Client: The target is CopZ, a copper resistance protein from Cyanobacteriota, from a family of small proteins that carry copper through conserved cysteines.
Target: MTATTPLQLNVPDMACQGCADAIAQAVRRHDPDSQLEADLERKTVWLHTSASEAQVAEAIRNAGYSVA
The starting template is an 81-residue minibinder.
Template: MGKMFKKLSKNGKRVYKLLVKKAKEELPDVDEEEIEEVVDEMFTPNMVKRLAKKKMSDEEIEEFVEIQKKGVVAEIKERRA

Modelled complex:
Amino acid sequence: MTATTPLQLNVPDMACQGCADAIAQAVRRHDPDSQLEADLERKTVWLHTSASEAQVAEAIRNAGYSVA
Amino acid sequence: MGKMFKKLSKNGKRVYKLLVKKAKEELPDVDEEEIEEVVDEMFTPNMVKRLAKKKMSDEEIEEFVEIQKKGVVAEIKERRA
């Protein structure tokens, strides 16, 4: 609805809250002010961050997770 | 060790052992078995494959483990909440 939309990425192998928090930490290494929300049922993350989608996807992959 | 440990590559076993050790150091009152149960869940099939294929320096392993440790601690706190 708003003009500003967080980055939305699918992380199919995000199995638990621990996985989501590890992903958030990986992104925070690039952007300490980032905020992540996760839906474990839909395997989706939403990120409010100044980092590009490419940078975020790389951070998630480096943490050991897939990005669809 | 947990059930996932036996299935891991040499590199994966190094990461698994270090992760459990570091998590136990941060949560000394939590049984190692409980820590291992969470670690088993966090080692997804894709993560296991990445660890088997990638050669990692000691620095890369420590950085990776620190990231995963934050997740392990958070999951344990979530389960106990």
Where does it sit?

Consultant: On target helix residues Q17 to R29 and R61 to A63, plus loop residues D13 and G64 to S66. Binder helix 5 does most of the work: F64 and I67 cover target alanines, E63 pairs with R29, and E75 reaches the backbone of Q17 and G18. M42, T44, N46, M47 and R50 hold the loop side. None of these binders has been made or tested; structures and binding effects alike are computed.

Client: First candidate: F64Y, I67K and Q68M. Binder F64 rests on target A63, I67 on A22, A26 and R29, and Q68 hydrogen-bonds to Y65 and the backbone of A63. Evaluate the effect on affinity.

Consultant: Predicted affinity decreases sharply, so the template stays. The model no longer places the binder with confidence, leaving no new contacts to read. One likely factor is I67K, which brings a positive charge to an apolar patch beside target R29.

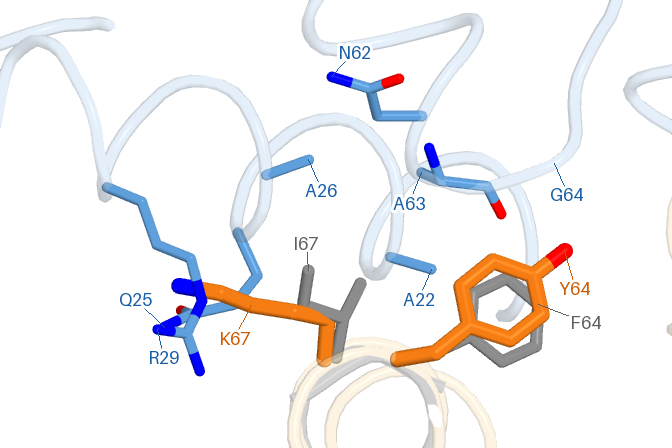
Binder substitutions I67K and F64Y near target A22, Q25, A26, R29, N62, A63 and G64, with the old side chains gray, the new ones orange and the target's residues blue. These views use one predicted model apiece and draw its polar contacts as dashes; the text counts only contacts that most of the models share.

Client: Next, F64L, G71H and E75D. F64 still covers target A63, G71 only grazes G18, D21 and A22, and E75 touches C16 and hydrogen-bonds to the backbone of Q17 and G18. Tighter or looser?

Consultant: Much looser, by prediction, and the template is unchanged. Again the placement is uncertain, so the new side chains can't be assigned contacts. G71H may be too bulky where the helix runs close to the target, though the three substitutions can't be separated.

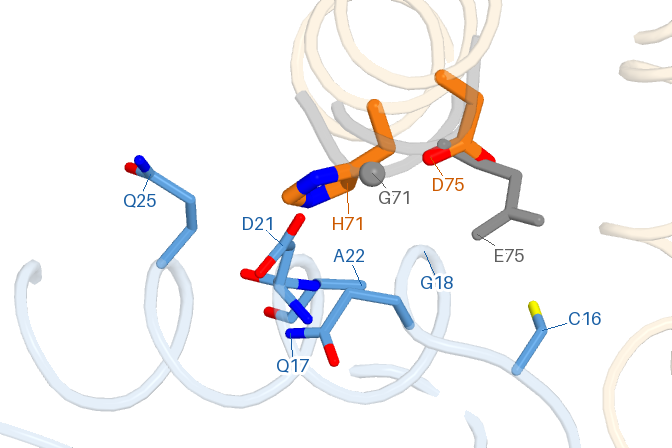
Binder substitutions G71H and E75D near target C16, Q17, G18, D21, A22 and Q25.

Client: Then E41K, R50Y, E66Y and Q68I. E41 lightly meets target A15 and C16, and E66 lightly meets R29. R50 leans on R61 and G64 and hydrogen-bonds to the backbone of R61; Q68 has its two hydrogen bonds. Gain, loss or neutral?

Consultant: A heavy predicted loss; the template stands. No interface is modelled reliably here. Isoleucine's side chain cannot hydrogen-bond as Q68 does, and E66Y removes a negative charge near R29; either could contribute.

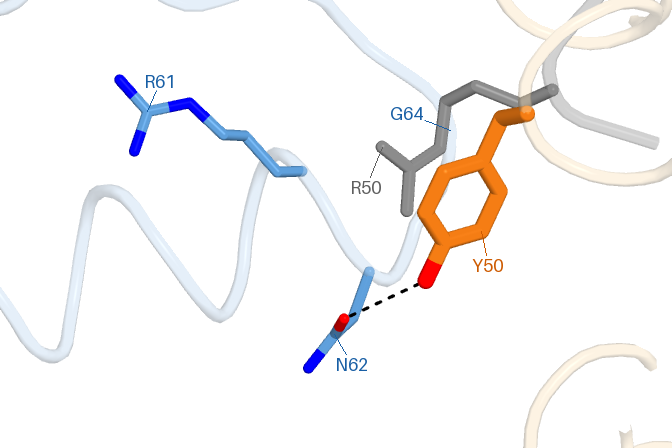
Binder substitution R50Y near target R61, N62 and G64.

Client: Take Q68Y with K70A. Q68 is bonded as before, and K70 lies against target Q25. Does this candidate compromise binding?

Consultant: Yes, binding is predicted to be compromised, though less drastically, and the template is kept. The new contacts can't be read with confidence. K70A shortens a side chain that had covered Q25, which may matter, but Q68Y changed alongside it.

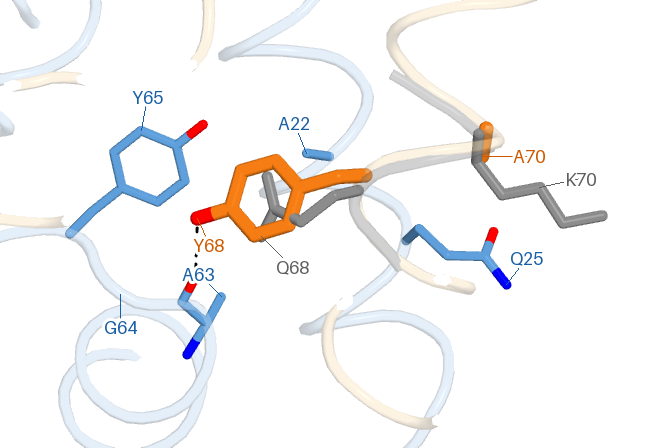
Binder substitutions Q68Y and K70A near target A22, Q25, A63, G64 and Y65.

Client: Same position, different residue: Q68H, with E78R. E78 has no steady target contact. Does the pair undermine what the template already does well?

Consultant: No, it builds on it: binding is predicted to be better, and this candidate becomes the template. H68 keeps both of Q68's hydrogen bonds and also rests on target A22 and A63. R78 lies on Q17 and forms a salt bridge with D21, a plausible benefit from opposite charges. Elsewhere, N46 gains contact with D13, while T44 loses D13 and M47 loses G64.

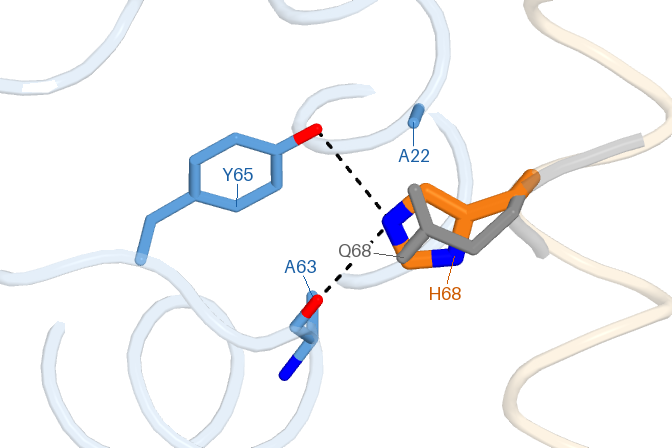
Binder substitution Q68H near target A22, A63 and Y65.

Client: From that template, L19V, R50L, K69A and K70Y. L19 and K69 don't touch the target, R50 holds the R61 backbone and G64, and K70 covers Q25. Is binding better, or not?

Consultant: Better, the model predicts, and these four are carried forward. Y70 covers target D21 and Q25 and hydrogen-bonds to R28, while L50 only skims R61 and G64. The larger aromatic side chain at 70 may outweigh the contacts lost at 50. K54 also gains a hydrogen bond to N62, and E66 one to Q25.

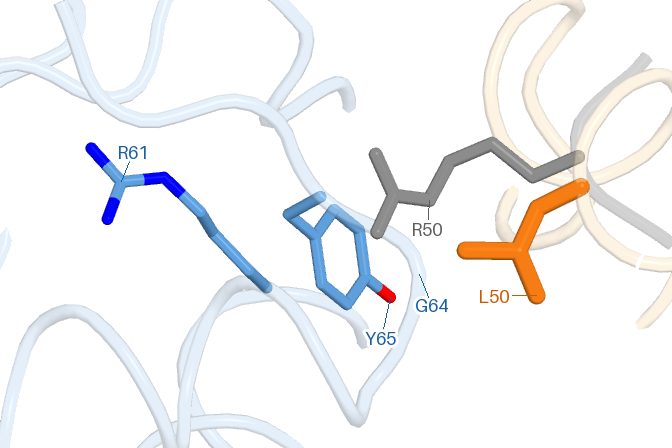
Binder substitution R50L near target R61, G64 and Y65.

Client: Now M42W and I67A. M42 sits on target G18 and C19, I67 on Q25, A26 and A63. How does affinity respond?

Consultant: It is predicted to decrease, so the template remains. W42 meets the same two residues as M42. A67 keeps Q25 and A26 but loses A63, E66 lets go of Q25, and H68 no longer rests on A63. Alanine's smaller apolar surface is a reasonable suspect.

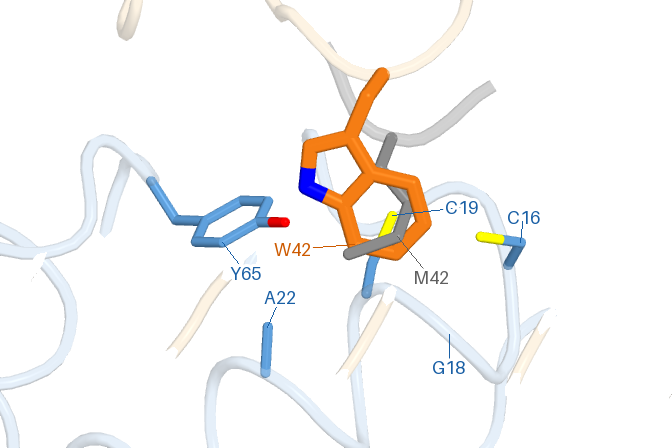
Binder substitutions M42W and I67A, shown around M42W near target C16, G18, C19, A22 and Y65.

Client: L50Q, E63D and H68Y. L50 skims target R61 and G64, E63 pairs with R29, and H68 rests on A63 and hydrogen-bonds to its backbone. Tighter or looser?

Consultant: Far looser, according to the prediction, and the template holds. Yet Q50 now touches G64, D63 keeps the salt bridge, and Y68 keeps the backbone hydrogen bond while shifting from A63 to Y65. K54 loses its bond to N62. The bulkier tyrosine may fit poorly, but the contacts don't account for so large a drop.

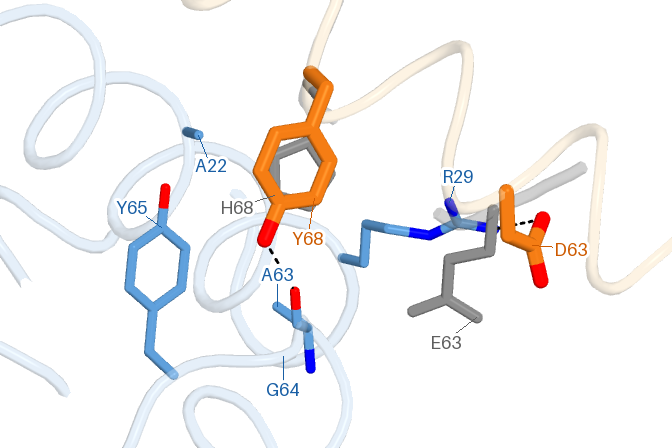
Binder substitutions H68Y and E63D near target A22, R29, A63, G64 and Y65.

Client: A more charged set: M42D, I67E, Y70F and R78K. M42 and I67 cover their apolar neighbors, Y70 meets D21, Q25 and R28, and R78 pairs with D21. Gain, loss or neutral?

Consultant: A large predicted loss, with the template retained. D42 gains a hydrogen bond to target Y65 and E67 a salt bridge with R29, but D42 leaves G18 and C19, and E67 leaves A63. F70 loses the bond to R28, and K78 loses the salt bridge. Charge placed among apolar neighbors probably costs more than the new polar links return.

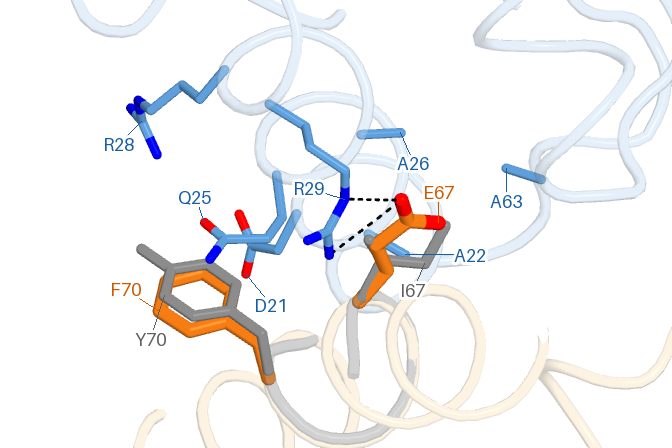
Binder substitutions I67E and Y70F near target D21, A22, Q25, A26, R28, R29 and A63.

Client: K3P and A74S. K3 is away from the target; A74 rests on D21. Does this compromise binding?

Consultant: No, predicted binding is intact but about the same, so the template doesn't change. S74 stays against target D21 and adds a hydrogen bond, and T44 picks up Y65. One small polar contact may simply be worth little here.

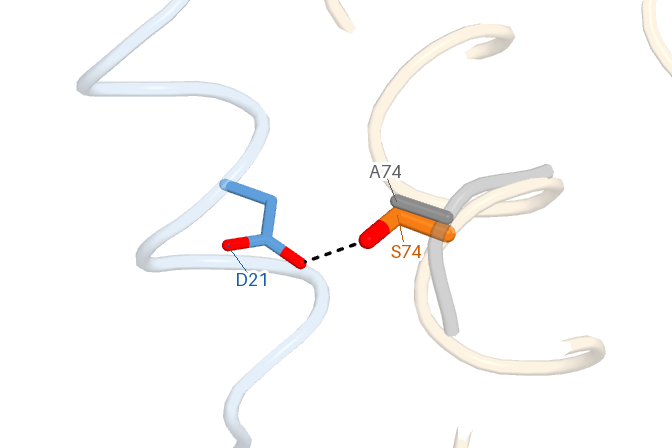
Binder substitution A74S near target D21.

Client: L50E with E63D, then. L50 still only skims R61 and G64, and E63 pairs with R29. Does it undermine the template?

Consultant: No, it keeps pace: the prediction is roughly level, and the template is not replaced. E50 has no steady contact, while D63 preserves the salt bridge with target R29, as expected for a side chain of the same charge. E66 loses its packing against Q25 without visible cost.

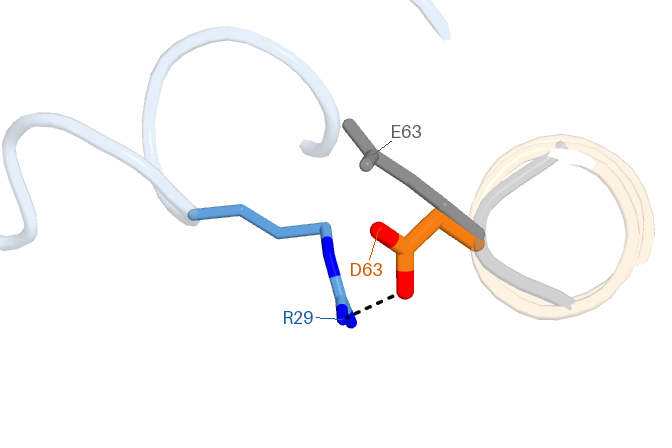
Binder substitution E63D near target R29.

Client: Y70F and R78Y. That puts Y70's hydrogen bond to R28 and R78's salt bridge with D21 at stake. Is binding better, or not?

Consultant: Not better; predicted to be about unchanged, and the template stays. Both polar links go, but F70 still covers target D21 and Q25, and Y78 still covers Q17. E75 gains contacts with C16 and G18 and a hydrogen bond to the backbone of Q17. The aromatic ring at 70 may matter more than its hydroxyl.

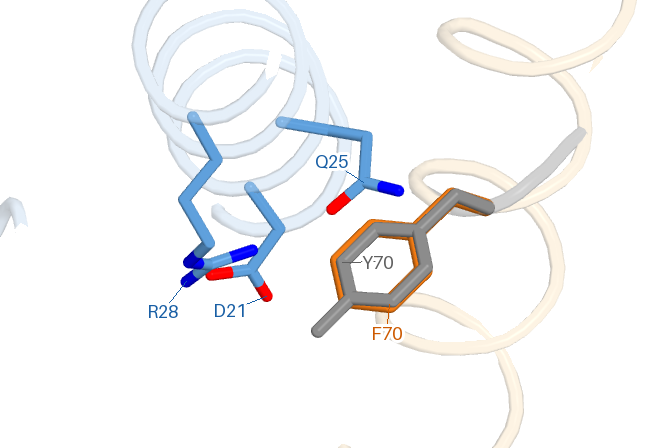
Binder substitution Y70F near target D21, Q25 and R28.

Client: K54L, E66N, I67P and A74G. K54 bonds to N62, E66 bonds to Q25 and pairs with R29, I67 covers Q25, A26 and A63, and A74 rests on D21. Evaluate the effect.

Consultant: Affinity is predicted to decrease, and the template is kept. L54 and N66 have no steady contact, P67 trades target A63 for A22, and G74 merely brushes D21. Losing the negative charge opposite R29 is one likely cause among four changes.

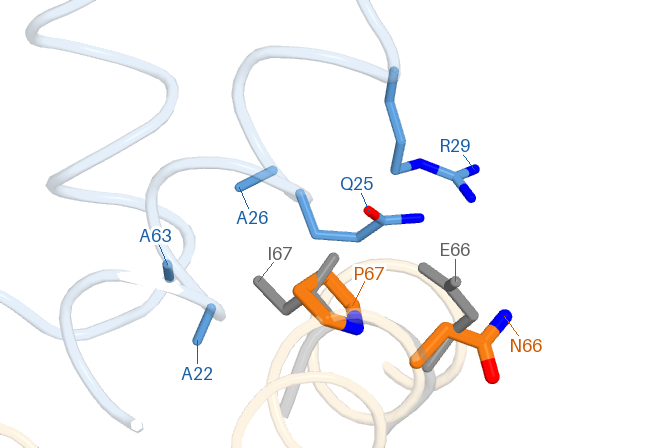
Binder substitutions I67P and E66N near target A22, Q25, A26, R29 and A63.

Client: L50F and I67K. L50 makes only light contact; I67 covers Q25, A26 and A63. Tighter or looser?

Consultant: Looser, the model predicts, so no change of template. F50 now rests on target G64, but K67 loses A63. The hydrogen bonds from K54 to N62 and Y70 to R28 also disappear. A positive charge at 67, close to R29 and the alanines, again looks unfavorable.

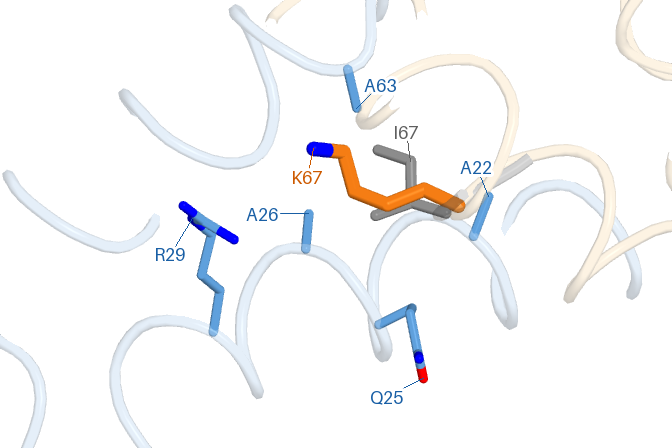
Binder substitution I67K near target A22, Q25, A26, R29 and A63.

Client: M42H, T44N and A74S. M42 covers G18 and C19, T44 grazes D13, A15, G64 and Y65, and A74 rests on D21. Gain, loss or neutral?

Consultant: A predicted gain, and this candidate is the new template. H42 keeps target C19 but not G18, N44 still grazes D13, G64 and Y65, and S74 adds the hydrogen bond to D21. A74S made little difference alongside K3P, so it probably isn't the whole story. The contacts don't explain the rest.

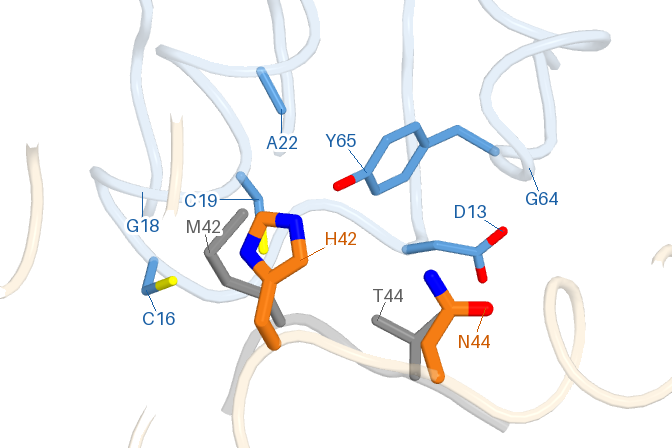
Binder substitutions M42H and T44N near target D13, C16, G18, C19, A22, G64 and Y65.

Client: On that template, L50R, E66A, I67V and Y70P. L50 skims R61, N62 and G64; E66 holds Q25 and R29; I67 covers Q25, A26, R29 and A63; Y70 covers D21 and Q25. Does this compromise binding?

Consultant: Yes, severely, by prediction, and the template stays. R50 gains G64 and a hydrogen bond to the backbone of target R61. Against that, A66 loses the salt bridge, V67 reaches only A22 and A26, and P70 keeps only Q25. Less charge and less side-chain bulk on helix 5 fit the result, without singling out one substitution.

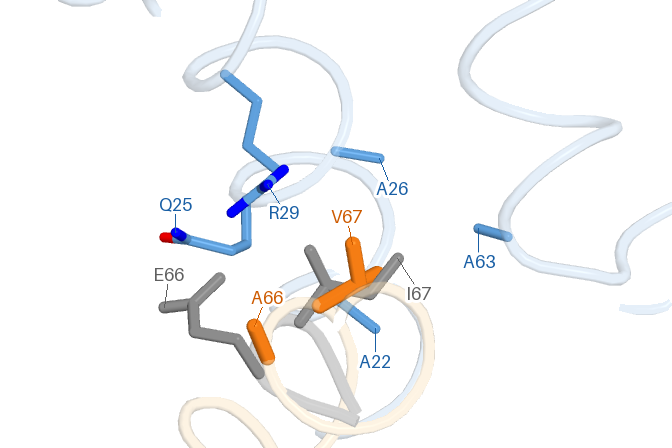
Binder substitutions I67V and E66A near target A22, Q25, A26, R29 and A63.

Client: M1S and E66D. M1 touches nothing on the target; E66 bonds to Q25 and pairs with R29. Does it undermine the template?

Consultant: No, it builds on it: predicted binding improves, and both substitutions are carried forward. D66 keeps the salt bridge with target R29 but drops Q25, and H68 loses its packing on A63. The retained charge explains why little is lost, not why binding improves.

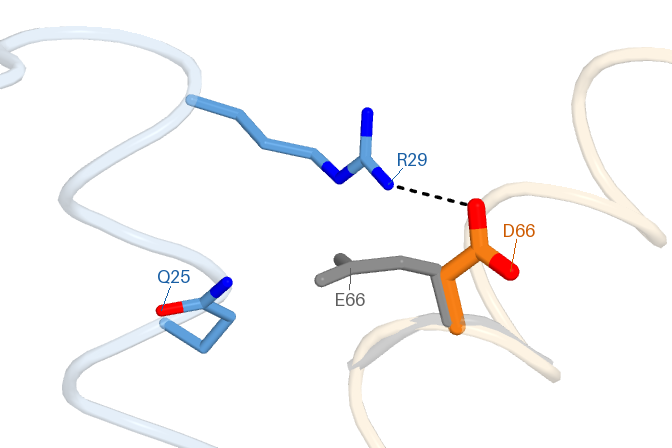
Binder substitution E66D near target Q25 and R29.

Client: E63F, D66N, I67T and Y70E. E63 lies against R29, D66 pairs with it, I67 covers Q25, A26 and A63, and Y70 covers D21 and Q25. Better, or not?

Consultant: Not; it's predicted to be far worse, and the template stands. F63 touches target A26 and R29, N66 has no steady contact, T67 keeps Q25 but swaps A26 and A63 for A22, and E70 bonds to Q25 but leaves D21. Two negative charges near R29 are gone, a likely part of the loss.

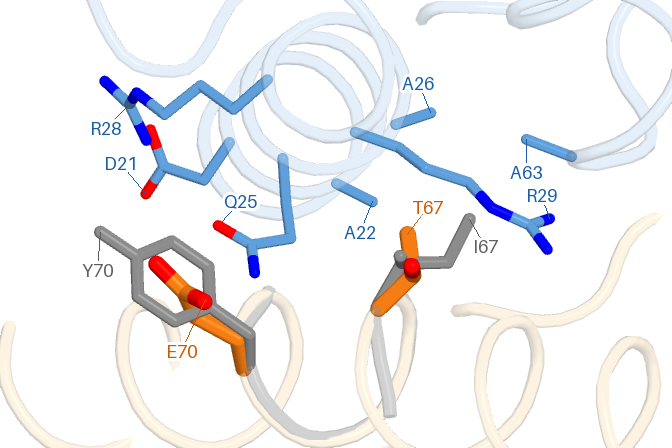
Binder substitutions I67T and Y70E near target D21, A22, Q25, A26, R28, R29 and A63.

Client: So which design is the overall best?

Consultant: The template that came from M1S and E66D, predicted to bind far better than the starting design.
Best design: SGKMFKKLSKNGKRVYKLVVKKAKEELPDVDEEEIEEVVDEHFNPNMVKLLAKKKMSDEEIEEFVDIHAYGVVSEIKRRRA

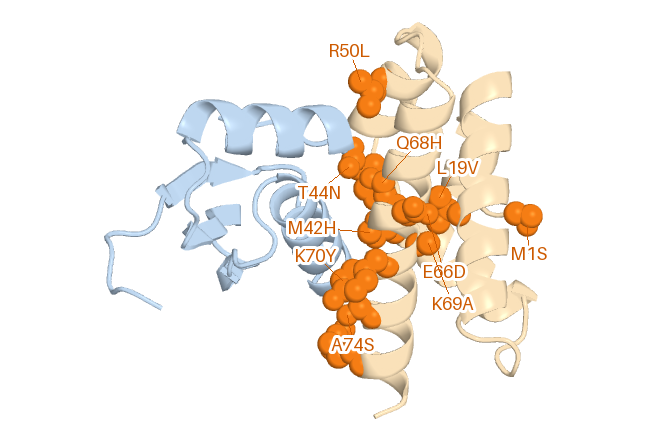
The whole final complex, target pale blue and binder pale orange, with side chains that differ from the start as orange spheres.

Client: What does this target want from a binder?

Consultant: The predictions favor a helix 5 that is apolar in the middle and charged at the right points. Position 67 should stay isoleucine, covering target Q25, A26 and A63: every candidate that replaced it, whether with a charged, smaller or polar residue or proline, fared worse, though always alongside other changes. Position 66 wants a negative charge facing R29; candidates with tyrosine, asparagine or alanine there all lost. At 63, aspartate seems to serve as well as glutamate.

Position 70 favors an aromatic ring over D21 and Q25, with the hydroxyl apparently optional. Position 68 favors histidine, bonded to the backbone of A63; tyrosine appeared only in losing candidates. F64 on A63 is best left alone, since both candidates that changed it lost badly, again in company. At 78, arginine or tyrosine over Q17 seems acceptable.

Position 50 tolerates leucine or glutamate and needs no strong contact. Histidine at 42 and asparagine at 44 came in with a gain, but their separate shares are unknown. Above all, avoid putting charge at 67 or removing it from 66.